A histidine stood on one helix of the binding site, with an arginine and a glutamate nearby and a stretch of leucines and aromatic residues alongside. The site belonged to a TetR-like C-terminal domain-containing protein from Streptosporangiaceae, and the binder was a nanobody.

Target sequence: MPDRIAGWERLFDHVDRHHRLYAALLGRRGDPSFSARLREHCVELARDRLRNVRDHNASDTGQEMPPGELELVFAANLTLTAIIWWLEQHRPLPARQMAEAVVRFATQGYFGALSLDVLPPRP

Starting nanobody: QVQLQESGGGLVQAGGSLRLSCAASERISSNFFVGWFRQAPGREREFLAQIWVKDDSTYYAESVKDRTTISRDNAKNTVYLEMNNLNADDTGIYFCAALRVSLDGFLAFELYWGQGTQVTVSS

Folding the sequences together gives this model.
Amino acid sequence: MPDRIAGWERLFDHVDRHHRLYAALLGRRGDPSFSARLREHCVELARDRLRNVRDHNASDTGQEMPPGELELVFAANLTLTAIIWWLEQHRPLPARQMAEAVVRFATQGYFGALSLDVLPPRP
Amino acid sequence: QVQLQESGGGLVQAGGSLRLSCAASERISSNFFVGWFRQAPGREREFLAQIWVKDDSTYYAESVKDRTTISRDNAKNTVYLEMNNLNADDTGIYFCAALRVSLDGFLAFELYWGQGTQVTVSS
């Protein structure tokens, strides 16, 4: 069985074990600046990862946002949003189901994850 | 594996101040958020303050923000909590925690707790 969801499952398991801490930091009554700083950190991690790839491929066009950054930012924010929703709803699903939902959305998009008939064309 | 050790607890007079230290066994990199929490007998652990190691930005719980300061000394690999105007409600075990956030294909959290230091406020 490929472990494509194992990292997300470990993350949700971790959040579950410490749910009171993460609810206090990320939840509705938590610190809005903590959530914002966490999102900023995720953007910086994504940029650092892609900068190494771009330097290897030797293309510097003067664009401030490297290729793939938007997708990494989406994936990180999707995960954080899923954690926050899960905590606010008092963890209504097991950690594995949360991880599966995030991976499905990240790999198939909104229409695919919901099994809708209409998918936008791929570029 | 990061180990954290709190120190500076003990008996403090009401109206007085405390200054706690959290020394880390390894260098705390920019990927870390470090926070202070406390737990009074029979109560749940309460968030007090946090600092982001990358830029030293801080956040404080509303209930204590007017009398609390979190800071760090990079050379000593230590994070500090100062709190003034103590009262009996401040009695409890004070913990530091370090949260490493990384993005290695997926978002990952690693959480490390200290063992705690007792603070007792006498009237």

Residues are numbered sequentially along each chain, not by an antibody scheme. That histidine, target H41, initially touched binder N31 in CDR1, W52 in CDR2 and V101 in CDR3. Each round changed the template, the best design so far. All structures and effects on binding were computed rather than measured, and may be mistaken.

## Round 1

V101Q, in CDR3, had a strongly negative predicted effect. Valine had rested against target L38 and H41, its backbone hydrogen-bonded to H41. The variant could not be placed reliably, perhaps because a longer, polar side chain fitted poorly beside the leucine.

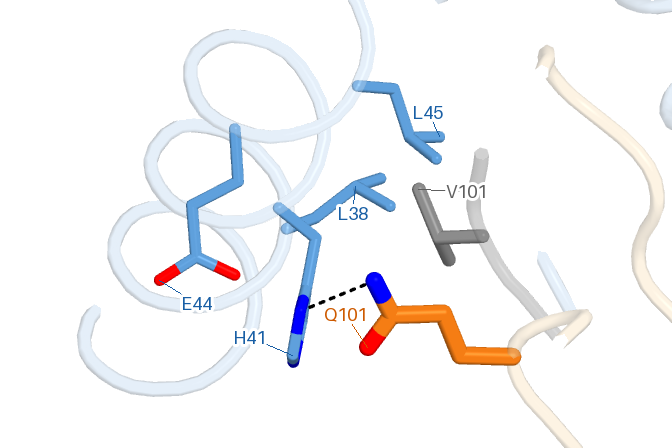
V101Q, with the old side chain gray, the new one orange, and target L38, H41, E44 and L45 blue. Each close-up shows one of several predicted models, with close polar atoms joined by dashes; the text follows the consensus of the predictions, so the two can differ.

## Round 2

For D56G + F109L + L111M, the predicted effect was strongly negative. D56 in CDR2 had no lasting contact. In CDR3, F109 had nestled among target L11, H14, V15 and Y22, and L111 against H14, H18 and L21. No dependable pose emerged; losing the ring may have underfilled this largely hydrophobic patch, though no change was isolated.

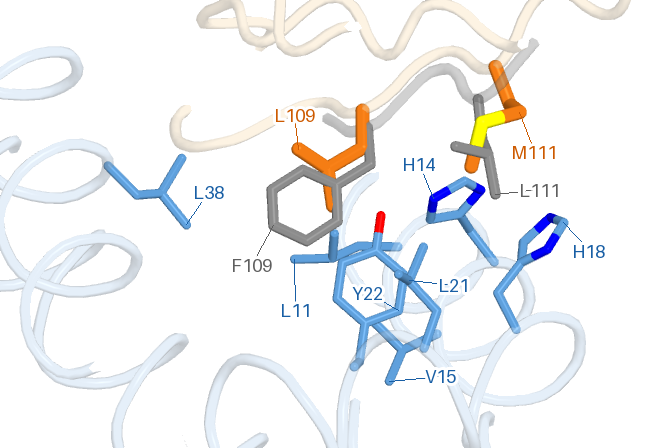
F109L and L111M among target L11, H14, V15, H18, L21 and Y22.

## Round 3

W52Y, in CDR2, gave a strongly positive predicted effect and entered the template. Tyrosine kept tryptophan's packing against target R37 and H41 and added a hydrogen bond to H41. An aromatic ring tipped with a hydroxyl apparently suited this polar surface, even though binder D104 lost its salt bridge to target R49.

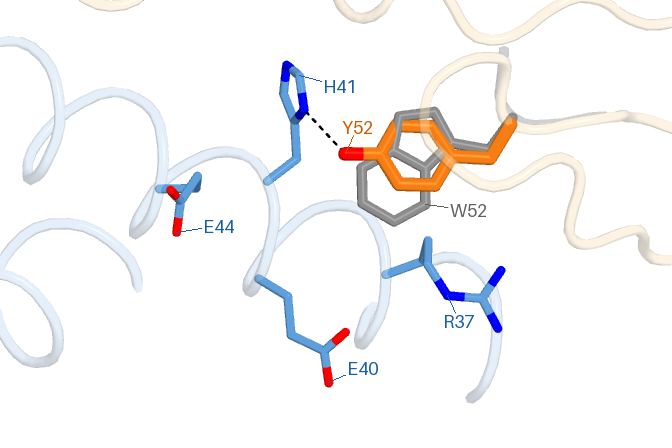
W52Y beside target R37, E40, H41 and E44.

## Round 4

The predicted effect of Y59H + S102W + F106Q was positive, and all three were carried forward. In CDR2, H59 kept tyrosine's contact with target D31, added a hydrogen bond to it and touched S33. In CDR3, Q106 lay against target G7 and W8 as phenylalanine had, but also hydrogen-bonded to the G7 backbone. Position 102 only grazed target L45, before and after.

Nearby, binder L103 traded target A46 for R49, and the binder's G105 backbone hydrogen-bonded to that arginine. The new polar contacts plausibly helped, but this round could not divide the credit.

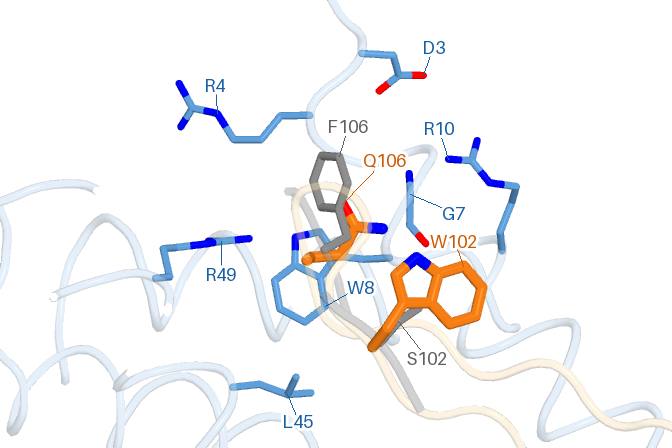
F106Q and S102W with target G7, W8, L45 and R49.

## Round 5

L107F, in CDR3, was negative in predicted effect. Leucine had touched target L11, C42 and T79; phenylalanine left L11 and reached L45 and A76. Binder G105 also lost its bond to target R49, suggesting that the bulkier ring displaced the loop.

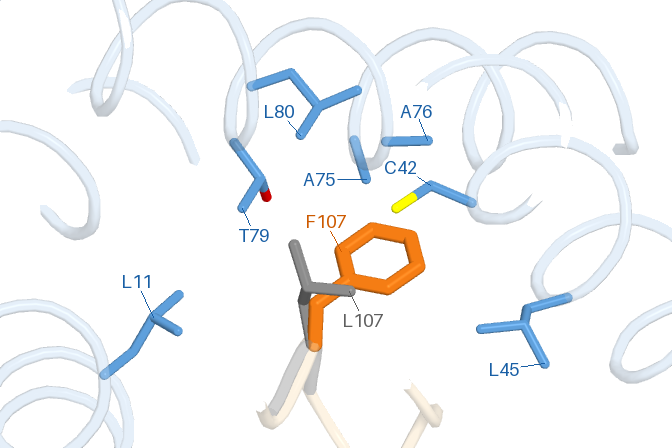
L107F among target L11, C42, L45, A76 and T79.

## Round 6

Together, I28L + W102T + L103M had a negative predicted effect. Position 28 in CDR1 still lacked a steady contact, 102 still skimmed target L45, and M103 exchanged target R49 for A46. Binder D104 regained its salt bridge, but G105 and Q106 lost their hydrogen bonds, which may have mattered more.

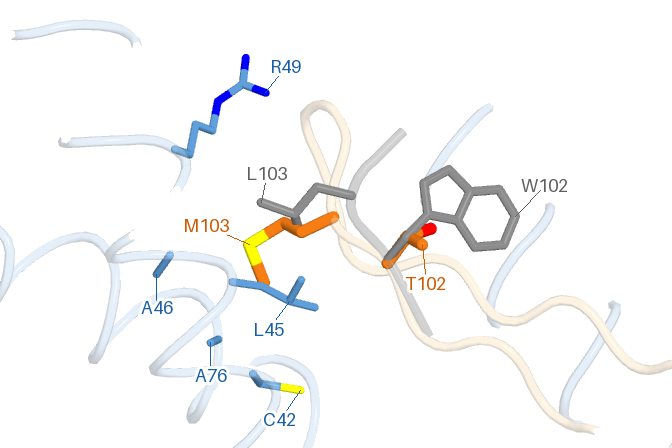
L103M and W102T near target L45, A46 and R49.

## Round 7

With the reversion H59Y, the predicted effect was negative. Tyrosine touched target D31, S33 and additionally F34, but lacked histidine's hydrogen bond to D31. This isolated a benefit of H59, probably because pairing with the aspartate was worth more than extra packing.

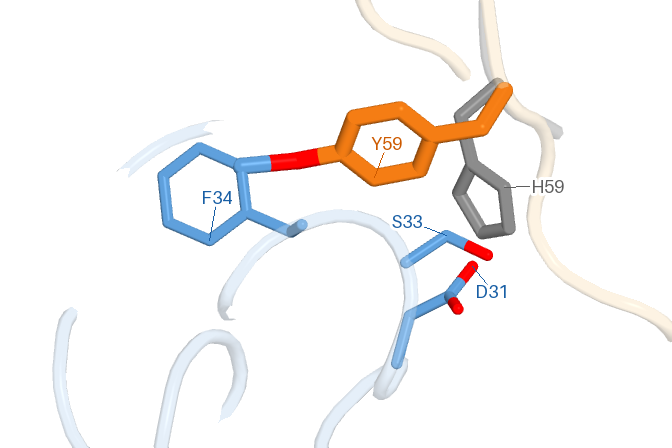
H59Y beside target D31, S33 and F34.

## Round 8

W102T alone had a negative predicted effect. Both residues merely brushed target L45, yet binder L103 and G105 lost contact with target R49, and binder L99 with target Y22. Tryptophan may have acted indirectly, by shaping CDR3.

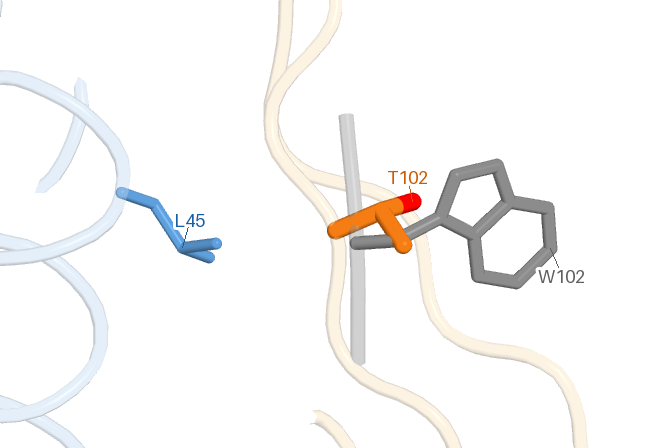
W102T next to target L45.

## Round 9

V101S + Q106L + L107M, all in CDR3, produced a strongly negative predicted effect. Valine had met target L38 and H41, glutamine had bonded to G7, and leucine had fitted against L11, C42 and T79. Lost hydrophobic fit or the missing amide could have contributed, but no trustworthy pose was available to tell.

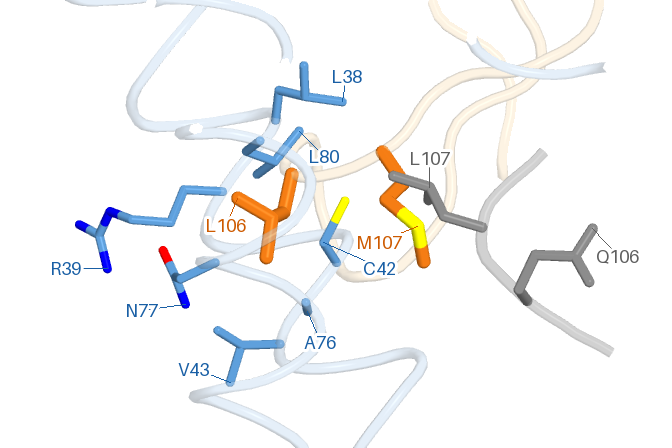
L107M and Q106L laid onto the earlier pose, near target L38, C42, A76 and L80.

## Round 10

The predicted effect of K54E + L107P + F109R was strongly negative. The variant's placement was uncertain, but each change had a plausible cost. K54E, in CDR2, reversed a charge that had paired with target E44. Proline constrained the backbone where leucine had packed, and arginine brought charge to the ring's former site by target L11 and V15.

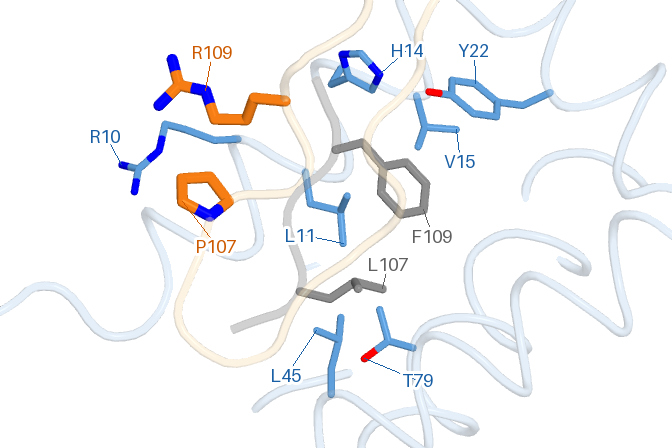
F109R and L107P laid onto the earlier pose, near target L11, H14, V15, Y22 and T79.

## Round 11

A108E, in CDR3, had a negative predicted effect. Alanine had scarcely reached target L11, whereas glutamate formed a salt bridge with R10. The contacts did not explain the decline, although an ion pair does not always repay the cost of shedding water.

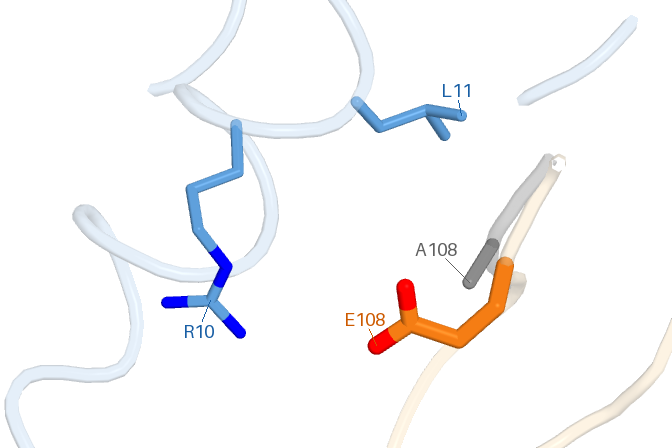
A108E beside target R10 and L11.

## Round 12

For Y52L + K54L + S57K, all in CDR2, the predicted effect was strongly negative. The changes removed the groups that had bonded to target H41, E44 and R37, respectively, and no convincing pose remained. The new lysine may also have been repelled by R37.

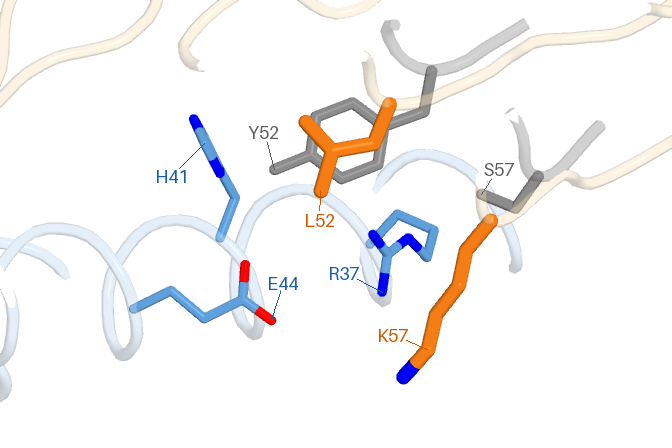
Y52L and S57K with target R37, H41 and E44.

## Round 13

By itself, I28L gave a negative predicted effect. Neither residue held a steady contact with the target. Binder Q106 lost its hydrogen bond to target G7, but how a CDR1 change might cause that was unclear.

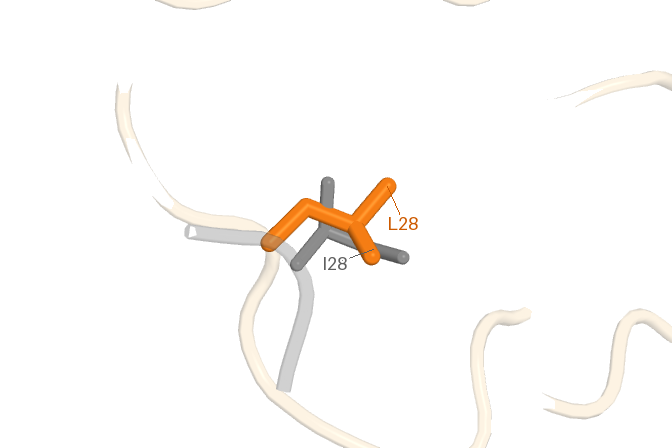
I28L, with no target residue close enough to draw.

## Round 14

F33M + Y52H + V101E was strongly negative in predicted effect. In CDR1, F33 had lain against target F34, R37, L38 and H41. The nanobody now adopted a different pose: M33 just grazed R37, H52 had no stable partner, and E101 left target L38 and H41 for F34 and a salt bridge with R37. That bridge apparently could not replace the packing around H41.

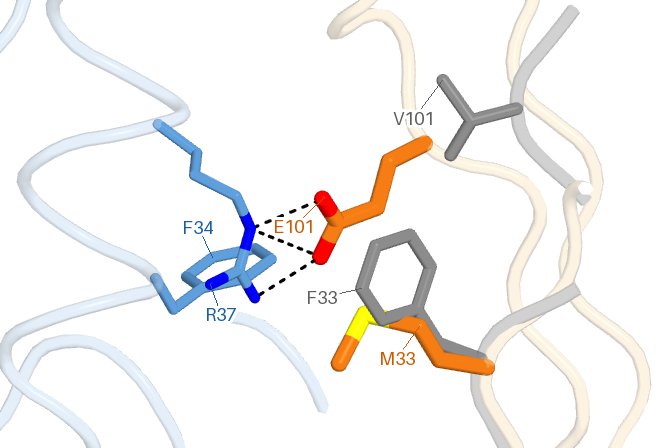
V101E and F33M near target F34 and R37, with the old binder laid onto the new pose.

## Round 15

Combining N31S + S57A + D104E gave a negative predicted effect. The shorter S31 nearly lost touch with target H41, and A57 met target R37 without serine's hydrogen bond. These losses may have outweighed a new salt bridge from the previously unengaged CDR3 position 104 to target R10.

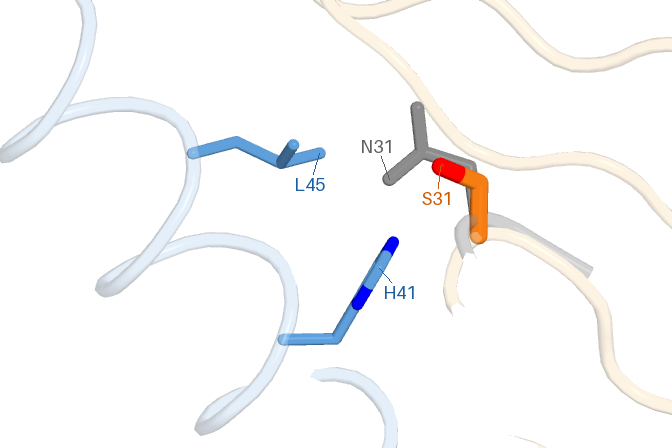
N31S near target H41 and L45.

## Round 16

F33V + Y52E + W102L had a strongly negative predicted effect. Binder positions 33 and 52 lost the rings that had covered target R37 and H41, and 102 lost its peripheral tryptophan. Reduced aromatic packing was a likely cause, but the complex could not be modelled with confidence.

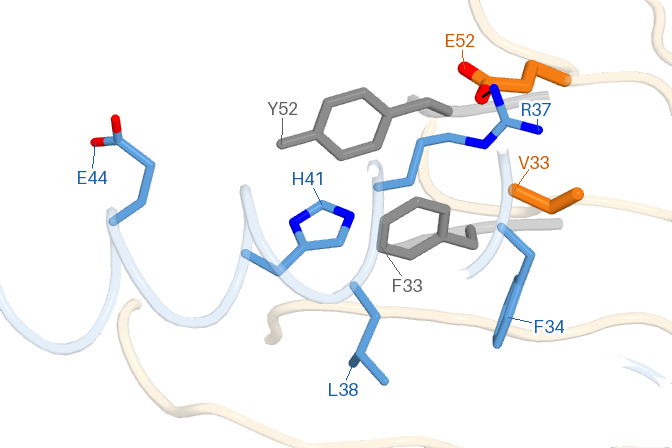
F33V and Y52E with target F34, R37, L38, H41 and E44.

## Round 17

For L103M, the predicted effect was about neutral, and the template kept leucine. Both side chains lay against target L45 and R49, suggesting room for either hydrophobic shape. This pointed to I28L and W102T as the likelier costs in round 6.

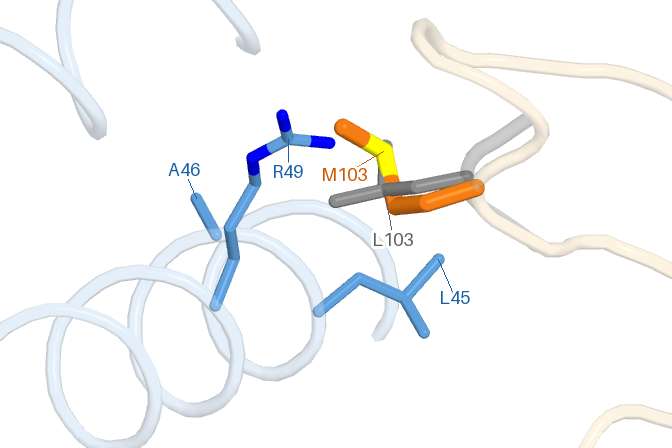
L103M beside target L45, A46 and R49.

## Round 18

The predicted effect of Y52W + H59Y + V101A was strongly negative. W52 made no lasting contact, Y59 lacked the hydrogen bond to target D31, and A101 kept its backbone bond to target H41 without valine's packing. Binder F33 also left H41, so the backbone bond seemed insufficient without surrounding side chains.

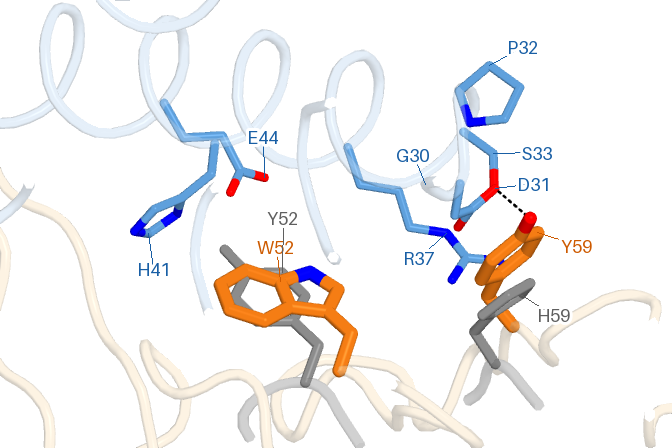
H59Y and Y52W with target D31, S33, R37 and H41.

## The resulting design

The best design came from round 4 and carried W52Y + Y59H + S102W + F106Q. Relative to the start, the predicted effect was strongly positive, and the interface was modelled with confidence.

Final nanobody: QVQLQESGGGLVQAGGSLRLSCAASERISSNFFVGWFRQAPGREREFLAQIYVKDDSTHYAESVKDRTTISRDNAKNTVYLEMNNLNADDTGIYFCAALRVWLDGQLAFELYWGQGTQVTVSS

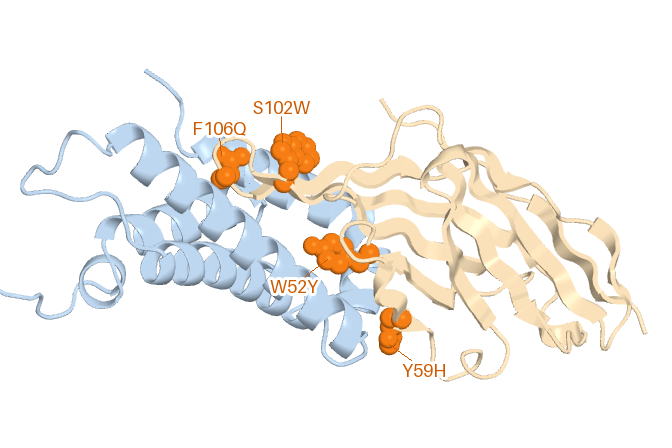
The final complex, with the target pale blue, the binder pale orange and side chains differing from the start as orange spheres.

The predictions favored a binder that surrounded target H41 and its neighbors with aromatic F33, hydrogen-bonding Y52 and compact, nonpolar V101. Along the hydrophobic stretch they favored leucine over phenylalanine at binder position 107, with F109 and L111 alongside, while 103 accepted leucine or methionine. Binder H59, K54, S57 and Q106 supplied polar partners for target D31, E44, R37 and the G7 backbone, respectively. Support for binder positions 33, 54, 57, 106, 109 and 111 came only from contacts and combined changes, and was therefore less certain.

The predictions disfavored polar replacements at binder position 101, stripping the interface of its aromatic rings, and adding glutamates that paired with target R10. They also favored keeping binder I28 and W102, although these residues made little or no contact with the target.